Reshaping a nanobody against a bacterial metal-dependent hydrolase

Our starting design is a 116-residue nanobody that sits mainly against the surface loops of its target, a bacterial metal-dependent hydrolase. Every structure and every change in binding we discuss is computed, and none is measured.

The target, which may be a single domain of the enzyme, reads: MSQGHIRWLGHSFVEFTTGEGHVVLFDPWTKEDGNPGASVTLEDITRADLVLVSHDHFDHTASAVAICEKTGAMLGGAVQTMAKIGESGFDKEKIGNFGMGFLIGGGLDLDWVTVRATPAFHASDSSVAIGLIVKAPDGTTIYFGGDTGIFGDMALWARLYPLDIAILPIGGIFTMDAYQASEAVKLLQPKAVMPVHYGSFPIIAKTAEEFTKLCGEKTPGVQVIAPAVGERVELA

The starting nanobody reads: QLQLVESGGGLVQAGGSLRLSCTASGSSDFMGWFRQGPGKEREFVAYILVAVDDTYYADSVKGRFTISRDNAKNTLYLQMNSLKSEDTAVYYCAAFRPGSSDKPVWGKGTRVTVSS

Structure prediction before any mutation:
């Protein structure tokens, strides 16, 4: 039975397509909006049902509004970030929870997906940074960490929401590096992990090689999925 | 507000060289070049983190293009060697501020045409 598929679209831009064909985009940043790692343009994005942003930095939000306007997708994220986007002219009726968004511990409940916001230890100008747990109707559960340092309560959130896949930043400097992220995998105990936030800027990690090696040593039972940008990865 | 002005575009034969300049009205630590070819979307060419001269290039230009900065002149350069017809594009200078919600600043572009 298909649980859907995931594509890494460069930097932290991730696409999750559910087994029933609904599309969730995380932290969208397209090629023409400046993402040096991107494989897709706005023209290439023909469907999205939900767009989620972990925080308001440009490399995580740059393409969110344009995608929502093109596709009709709902937008979700932290309350104050949603308020700022609404004040800039975006249609608040397209923002989850009646235009309000959510905060850590809260989320969004739709007929075809649930979202829960976790802590993330990172900066954000308009609100707190968040991580996102997304659960599809078939039980597929994804953790998108956003930009974050490592923190012990990753283990608590994973106990509450057992993970099929964790999507973790590995770039260092502004987020976890490979050393910290491989340790976070031990806390999260997912079936699989996908590294993001690398290979896109100077000074951050160029490849996932060190992360993959460390996970092989620390958590050999966890599948590391480090796809090419744009590559479709089936979720068993 | 930071302003970026590109110059140095023009017509050049394949195999030739051209140097683009981008004059900035103020300083920015994270700058780059992008390009938009005929019928294509804008794409990444090169980044530089100015403070440490750390660079990053698109695969299509590695070994042929060099990004650099003259700090005294607040000017970013793109040296383009071994030019190919697929390098024909409008080239844009850009400035980014990582860790900010501020939108990138873009120049208006300079046209490069590579004839065969």
């Amino acid at each position: 039975m298909s649980q859907g598929h995931i594509r890494w679209l460069g930097h932290s831009f991730v696409e999750f397509t559910t087994g029933e064909g609904h599309v969730v985009l995380f932290d969208p940043w397209t090629k023409e909006d400046g993402n040096p790692g991107a494989s897709v343009t706005l023209e290439d994005i023909t469907r999205a049902d939900l767009v989620l942003v972990s925080h308001d930095h440009f490399d995580h939000t740059a393409s969110a509004v344009a995608i929502c306007e093109k596709t009709g997708a709902m937008l979700g994220g932290a309350v104050q970030t949603m308020a700022k986007i609404g004040e800039s002219g975006f249609d608040k009726e397209k923002i989850g929870n009646f235009g309000m968004g959510f905060l850590i511990g809260g989320g969004l409940d739709l007929d075809w997906v649930t979202v829960r916001a976790t802590p993330a230890f990172h900066a954000s100008d308009s609100s707190v940074a968040i991580g996102l747990i997304v659960k599809a109707p078939d039980g597929t559960t994804i953790y998108f960490g956003g930009d974050t340092g490592i923190f012990g309560d990753m283990a608590l959130w994973a106990r509450l929401y057992p993970l099929d896949i964790a999507i973790l930043p590995i770039g260092g400097i502004f987020t976890m590096d490979a050393y910290q992220a491989s340790e976070a995998v031990k806390l999260l105990q997912p079936k699989a992990v996908m590294p993001v936030h690398y290979g896109s800027f100077p000074i951050i990690a160029k490849t996932a090689e060190e992360f993959t090696k460390l996970c092989g040593e620390k958590t050999p039972g966890v599948q590391v999925i480090a796809p090419a940008v744009g590559e479709r990865v089936e979720l068993a | 507000q930071l302003q970026l002005v590109e110059s140095g575009g023009g017509l050049v034969q394949a195999g030739g060289s051209l140097r683009l300049s981008c004059t900035a009205s103020g300083s920015s630590d994270f700058m780059g070049w992008f390009r938009q070819g005929p019928g294509k979307e804008r794409e990444f060419v090169a980044y530089i983190l100015v403070a440490v001269d750390d660079t990053y290039y698109a695969d299509s230009v590695k070994g042929r293009f060099t990004i650099s900065r003259d700090n005294a002149k607040n000017t970013l350069y793109l040296q383009m060697n071994s030019l190919k017809s697929e390098d024909t594009a409008v080239y844009y200078c850009a400035a980014f501020r990582p860790g900010s919600s501020d939108k990138p600043v873009w120049g208006k572009g300079t046209r490069v045409t590579v004839s065969s």

We number each chain sequentially, without an antibody scheme. The binder's Phe30, Tyr47, Leu49, Asp54 and Tyr56 gather around the target loop from Gly199 to Ile203. The binder's CDR3 loop lies against the target's His57, Phe58 and Asp125, while its framework rests near the target's Glu32, Gly34 and Pro36. We compare each mutant with the baseline, the best design so far.

We begin with S100L. The binder's Ser100 forms a backbone-to-backbone hydrogen bond with the target's Phe58. Put simply, S100L is predicted to make this binder stick far less tightly. The mutant cannot be placed reliably on the target, so we have no new contacts to read. Leucine has the same backbone groups, which suggests that its bulky, nonpolar side chain is the problem. We keep serine.

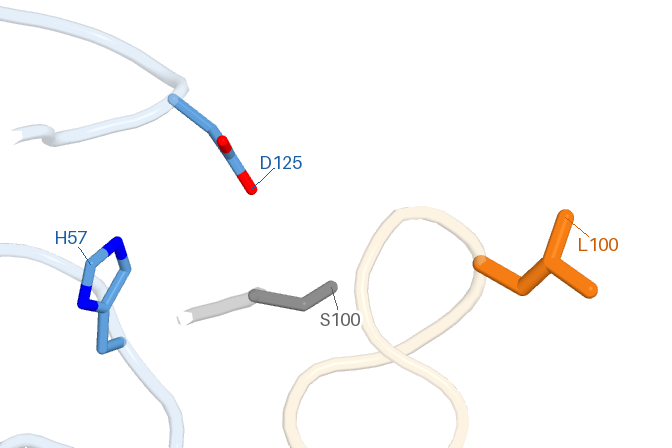
S100L is laid onto the earlier pose near the target's His57 and Asp125, with the old side chain gray, the new one orange and target residues blue. Each close-up shows one of several predicted models, with close polar atoms joined by dashes; the text goes by what most predictions agree on, which may be fewer bonds.

Next is Y47R. The binder's Tyr47 hydrogen-bonds to the backbone of the target's Gly34 and lies against its Pro36, Phe201 and Pro202. By prediction, Y47R may render the binder far less potent at binding than the baseline. No dependable binding geometry emerges. A flexible, charged arginine is probably a poor replacement for a ring among prolines and a phenylalanine. Tyrosine stays.

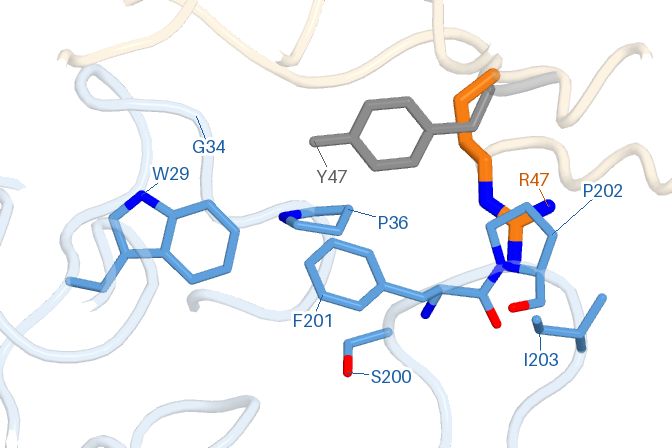
Y47R is laid onto the earlier pose among target residues including Gly34, Pro36, Phe201 and Pro202.

Now take Y56I+P98L. The binder's Tyr56 hydrogen-bonds to the backbone of the target's Gly199 and touches its Ser200 and Pro202, while the binder's Pro98 only grazes the target's Phe58 and Phe174. Introduced into the binder, the pair gives an improved predicted affinity. Isoleucine gives up the hydrogen bond but fits against the target's Ser200, Phe201 and Pro202, and leucine reaches its Phe174 and Phe201. Fuller nonpolar contact is a likely reason, though we cannot divide the credit. This becomes the baseline.

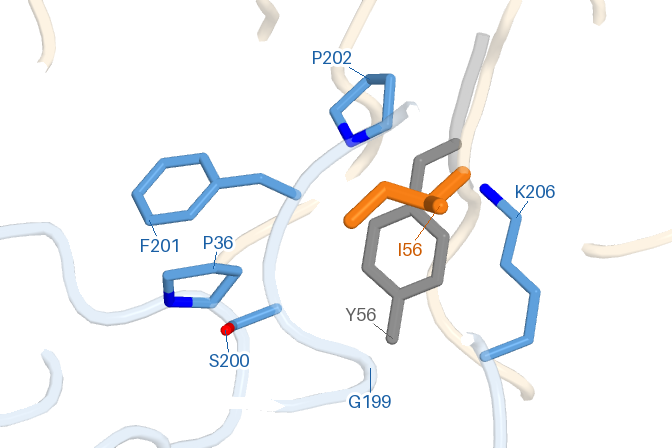
Y56I is shown with the target's Pro36, Gly199 to Pro202, and Lys206.

In T55Y we replace the binder's Thr55, which just brushes the target's Pro202 and Lys206. Here's what T55Y does: it keeps computed affinity about unchanged. Tyrosine brushes the same residues, so its ring apparently finds little to do. Framework contacts with the target's Lys31 and Glu32 drop away without evident cost. We keep threonine.

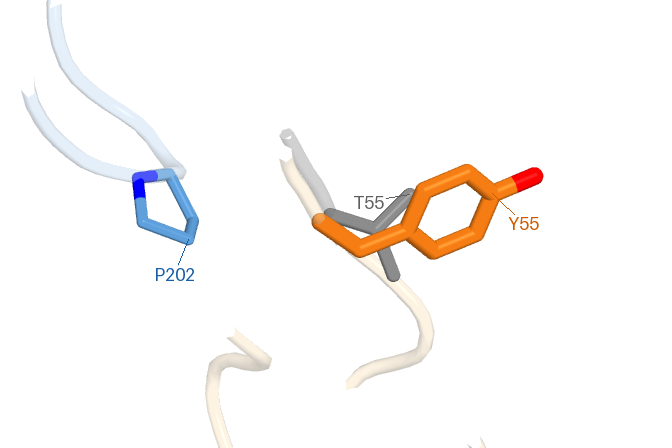
T55Y is shown beside the target's Pro202.

We turn to Y47K+I56T. The binder's Tyr47 meets the target's Gly34, Pro36, Phe201 and Pro202, and the binder's Ile56 covers the target's Ser200 to Pro202. Consider this pair, which tends to worsen modelled binding greatly. The complex is too uncertain to show contacts. Lysine echoes arginine, again suggesting that a positive charge cannot replace the ring, although the smaller, more polar threonine may contribute. Neither is kept.

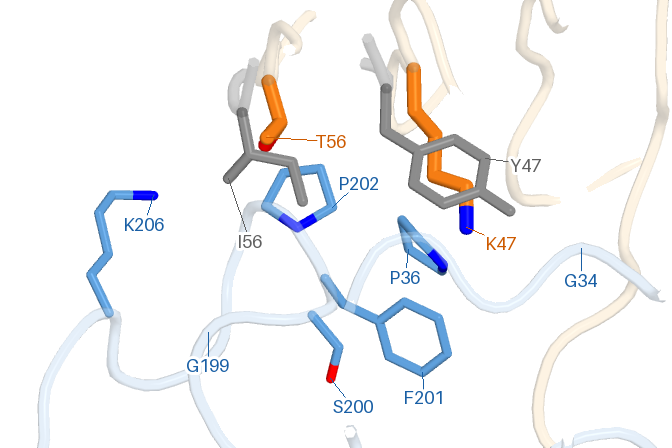
Y47K+I56T is shown with target residues including Gly34, Pro36, Phe201 and Pro202.

With L49S we change the binder's Leu49, which rests on the target's Pro202 and Ile203. The predicted consequence for complex formation is a gain. Serine hardly reaches those residues, but the backbone of the binder's Thr55 now hydrogen-bonds to the target's Lys206, while framework contacts with the target's Lys31 and Glu32 are lost. Perhaps a smaller side chain lets the neighbouring binder strand settle closer. We carry Ser49 forward.

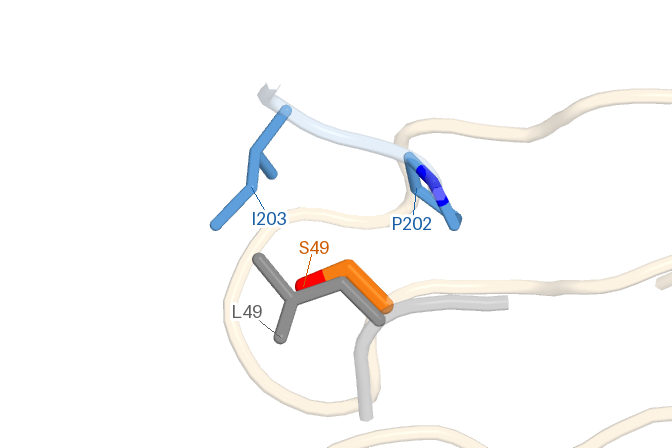
L49S is shown with the target's Pro202 and Ile203.

Next comes F30L+G99L. The binder's Phe30 lies on the target's Phe201, Pro202 and Ile203, and the backbone of the binder's Gly99 hydrogen-bonds to the target's His57. Put simply, the pair is expected to leave the binder sticking much as before. Leu30 loses touch with the target's Ile203, while Leu99 keeps the hydrogen bond and adds packing against the target's His57 and Phe174. The effects may cancel, or both may be small. The baseline stands.

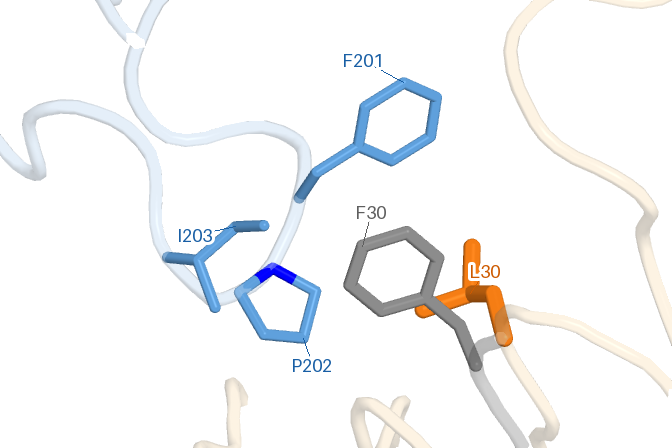
F30L is shown with the target's Phe201, Pro202 and Ile203.

Now we have L98F+K103P. The binder's Leu98 contacts the target's Phe174 and Phe201, and the binder's Lys103 leans on the target's Phe58. By prediction, the pair may render the binder more potent at binding than the baseline. Phenylalanine keeps leucine's partners and adds the target's His197, proline still meets the target's Phe58, and the binder's Phe96 gains contact with the target's Asp59. The ring plausibly fills this aromatic patch better, and proline may stiffen the loop, but their contributions are not separated. Both join the baseline.

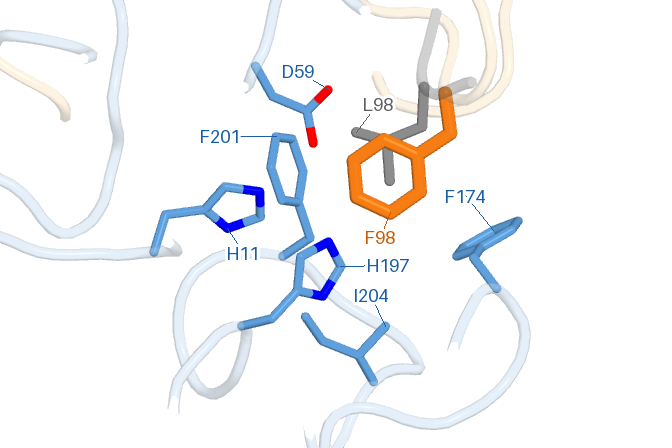
L98F is shown among target residues including Phe174, His197 and Phe201.

In I56Y+F98I we alter the binder's Ile56, now touching the target's Ser200 to Pro202 and Lys206, and the binder's Phe98 in that aromatic patch. Introduced together, they give a severely compromised predicted affinity. Tyrosine regains the hydrogen bond to the target's Gly199 and reaches its Pro36, but leaves its Phe201 and Lys206. Isoleucine at 98 retains only the target's Phe174. Both positions thus let go of the target's Phe201, a possible cause of the loss. We keep neither.

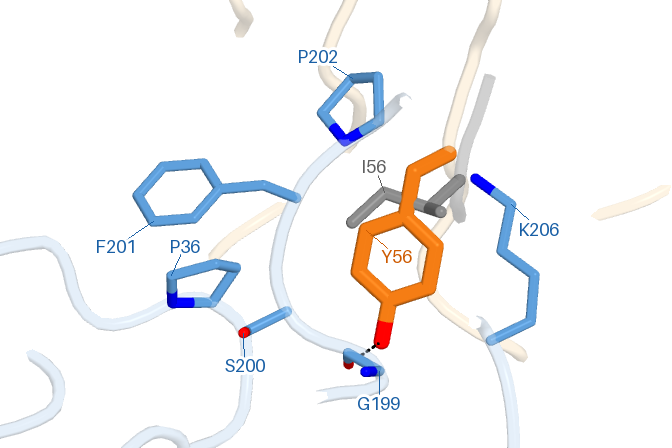
I56Y is shown with the target's Pro36, Gly199 to Pro202, and Lys206.

Both sites in S100T+P103L face the target's Phe58, which the binder's Ser100 holds by a backbone hydrogen bond and its Pro103 by packing. Here's what the pair does: it lowers computed affinity. Threonine preserves the bond, but leucine only skims the ring. Among other shifts, the binder's Phe30 leaves the target's Phe201, and a salt bridge from the binder's Glu43 to the target's Lys31 disappears. Looser packing at 103 is one possible explanation. The baseline is unchanged.

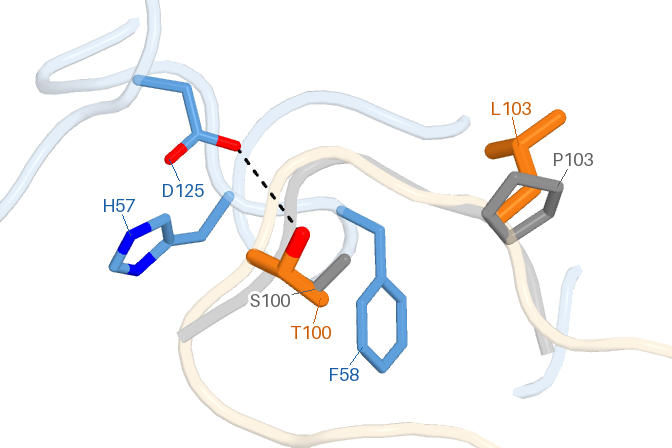
S100T+P103L is shown with the target's His57, Phe58 and Asp125.

We move to F96H+P103R. The binder's Phe96 sits among the target's Trp29, Phe58, Asp59 and Phe201, and the binder's Pro103 adjoins that same Phe58. Consider this pair, which tends to leave modelled binding alone. Histidine retains the target's Trp29 and Phe201, and arginine lies against its Phe58. A smaller ring may suffice at 96, and arginine's long chain may stand in for proline's surface. Neither is adopted.

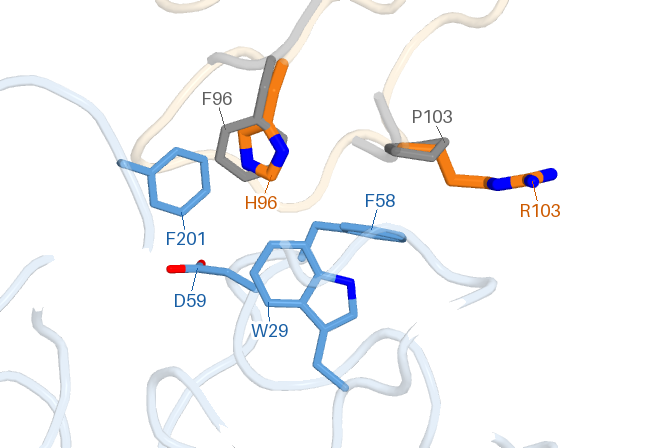
F96H+P103R is shown with the target's Trp29, Phe58, Asp59 and Phe201.

Now take D54S. The binder's Asp54 touches the target's Pro202 and Ile203, hydrogen-bonds to the latter's backbone, and forms a salt bridge with the target's Lys206. For complex formation, the predicted consequence is a loss. Serine keeps only the contact with the target's Pro202, and other contacts fade, including that of the binder's Ile56 with the target's Lys206. Serine probably lacks both the reach and the negative charge this site rewards. Aspartate stays.

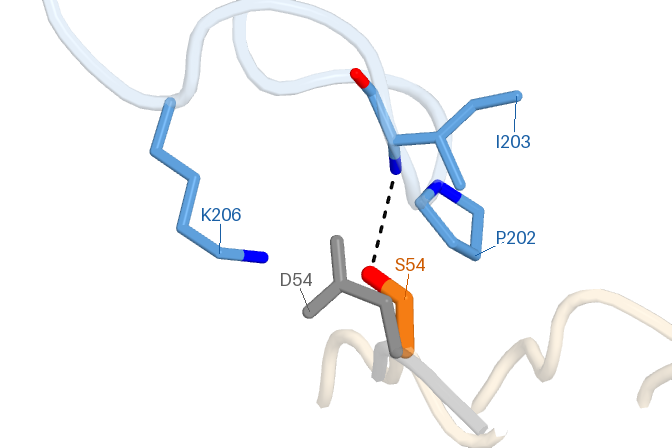
D54S is shown with the target's Pro202, Ile203 and Lys206.

Next is I56Y+G99L. The binder's Ile56 covers the target's Ser200 to Pro202 and Lys206, while the binder's Gly99 now scarcely meets the target's His57 and Asp125. Put simply, the pair is predicted to make the binder stick far less tightly. Leucine engages the target's His57 and Phe174 as before, and tyrosine again trades the target's Phe201 and Lys206 for its Pro36 and Gly199. Because G99L was tolerated in an earlier pair, suspicion falls on tyrosine, though it is not tested alone. We discard both.

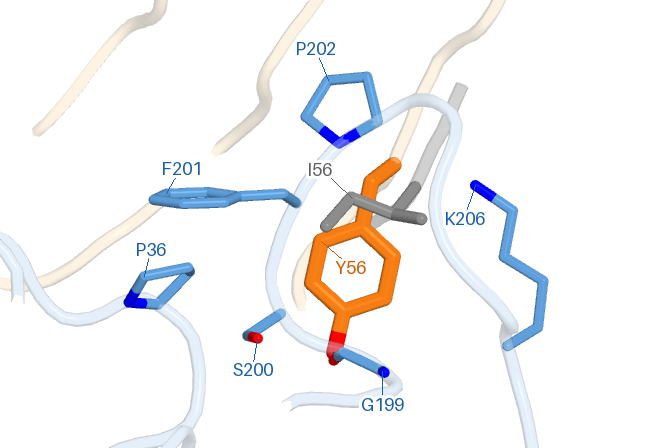
I56Y is shown near target residues including Gly199, Phe201 and Lys206.

In S49D+P103Y we replace the binder's Ser49, now resting on the target's Pro202, and the binder's Pro103, on the target's Phe58. In the prediction, the pair may render the binder much less potent at binding. Aspartate still touches the target's Pro202, but tyrosine hardly meets its Phe58. Meanwhile the binder's Tyr47 leaves the target's Pro202, and the binder's Asp54 loses its hydrogen bond to the target's Ile203. A charge beside this nonpolar loop may be disruptive, and poor packing at 103 could add to the cost. Neither goes forward.

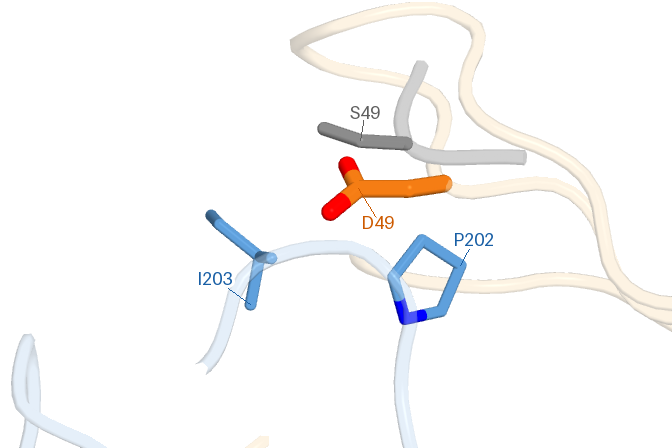
S49D is shown with the target's Pro202 and Ile203.

Now we take S100T alone, at the binder serine whose backbone pairs with the target's Phe58. Introduced into the binder, it gives a predicted affinity that is roughly conserved. The hydrogen bond survives, though the binder's Phe96 loses contact with the target's Trp29. The site seems to accept a small polar residue, which points to P103L as the likelier cause of the loss with S100T+P103L. We retain serine.

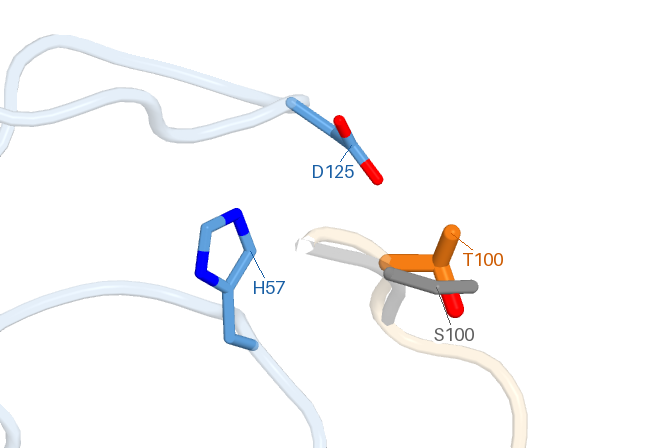
S100T is shown with the target's His57 and Asp125.

We turn to F96P+F98G. The binder's Phe96 contacts the target's Trp29, Phe58, Asp59 and Phe201, and the binder's Phe98 contacts the target's Phe174, His197 and Phe201. Here's what the pair does: it sharply lowers computed affinity. No trustworthy placement remains. Removing both rings probably strips away much of the packing, and proline and glycine may also reshape the loop. Both phenylalanines stay.

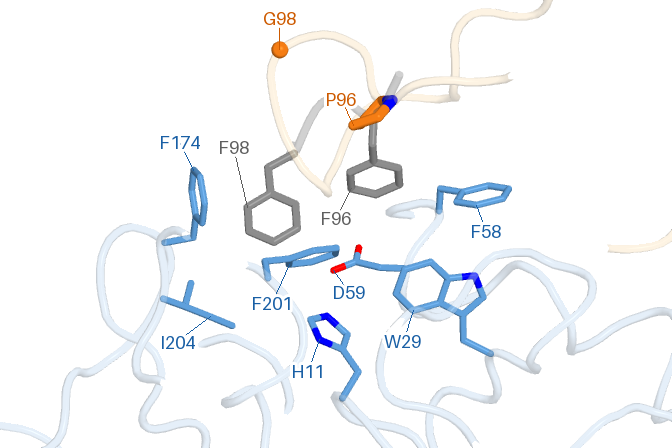
F96P+F98G is shown among target residues including Trp29, Phe58, Phe174 and Phe201.

The best design overall carries L49S+Y56I+P98F+K103P. Its interface is modelled with confidence, and it is predicted to bind far better than the start.

Its sequence is: QLQLVESGGGLVQAGGSLRLSCTASGSSDFMGWFRQGPGKEREFVAYISVAVDDTIYADSVKGRFTISRDNAKNTLYLQMNSLKSEDTAVYYCAAFRFGSSDPPVWGKGTRVTVSS

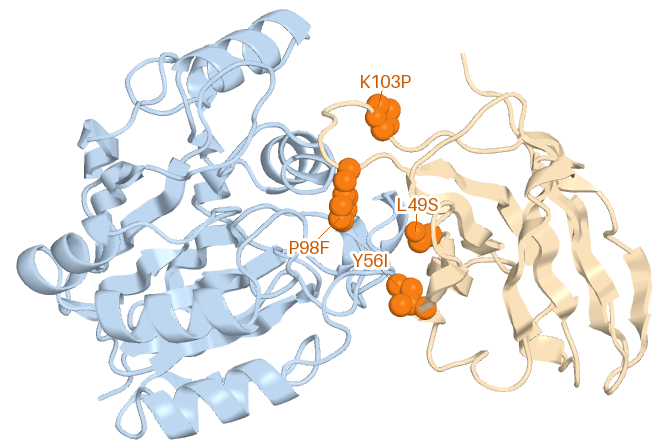
The whole final complex is shown with the target pale blue, the binder pale orange and the side chains that differ from the start as orange spheres.

So what does this target want? The predictions favor nonpolar cover around its Phe201 and Pro202, with tyrosine at binder position 47 and, judging from paired substitutions, isoleucine at 56 and phenylalanine at 98, where the ring also reaches the target's Phe174 and His197. They favor a small, neutral residue at binder position 49, and aspartate at 54 to meet the target's Lys206 and Ile203 backbone. Around the target's Phe58, they favor serine or threonine at binder position 100, a ring at 96, and a residue at 103 that stays in contact, as proline and arginine do. Binder positions 30, 55 and 99 look more forgiving.

The same predictions argue against a positive charge at binder position 47, a bulky leucine at 100, giving up the acid at 54, or removing the rings at 96 and 98 together. With less certainty, because the substitutions come in pairs, they also discourage tyrosine at 56, aspartate at 49, and leucine or tyrosine at 103.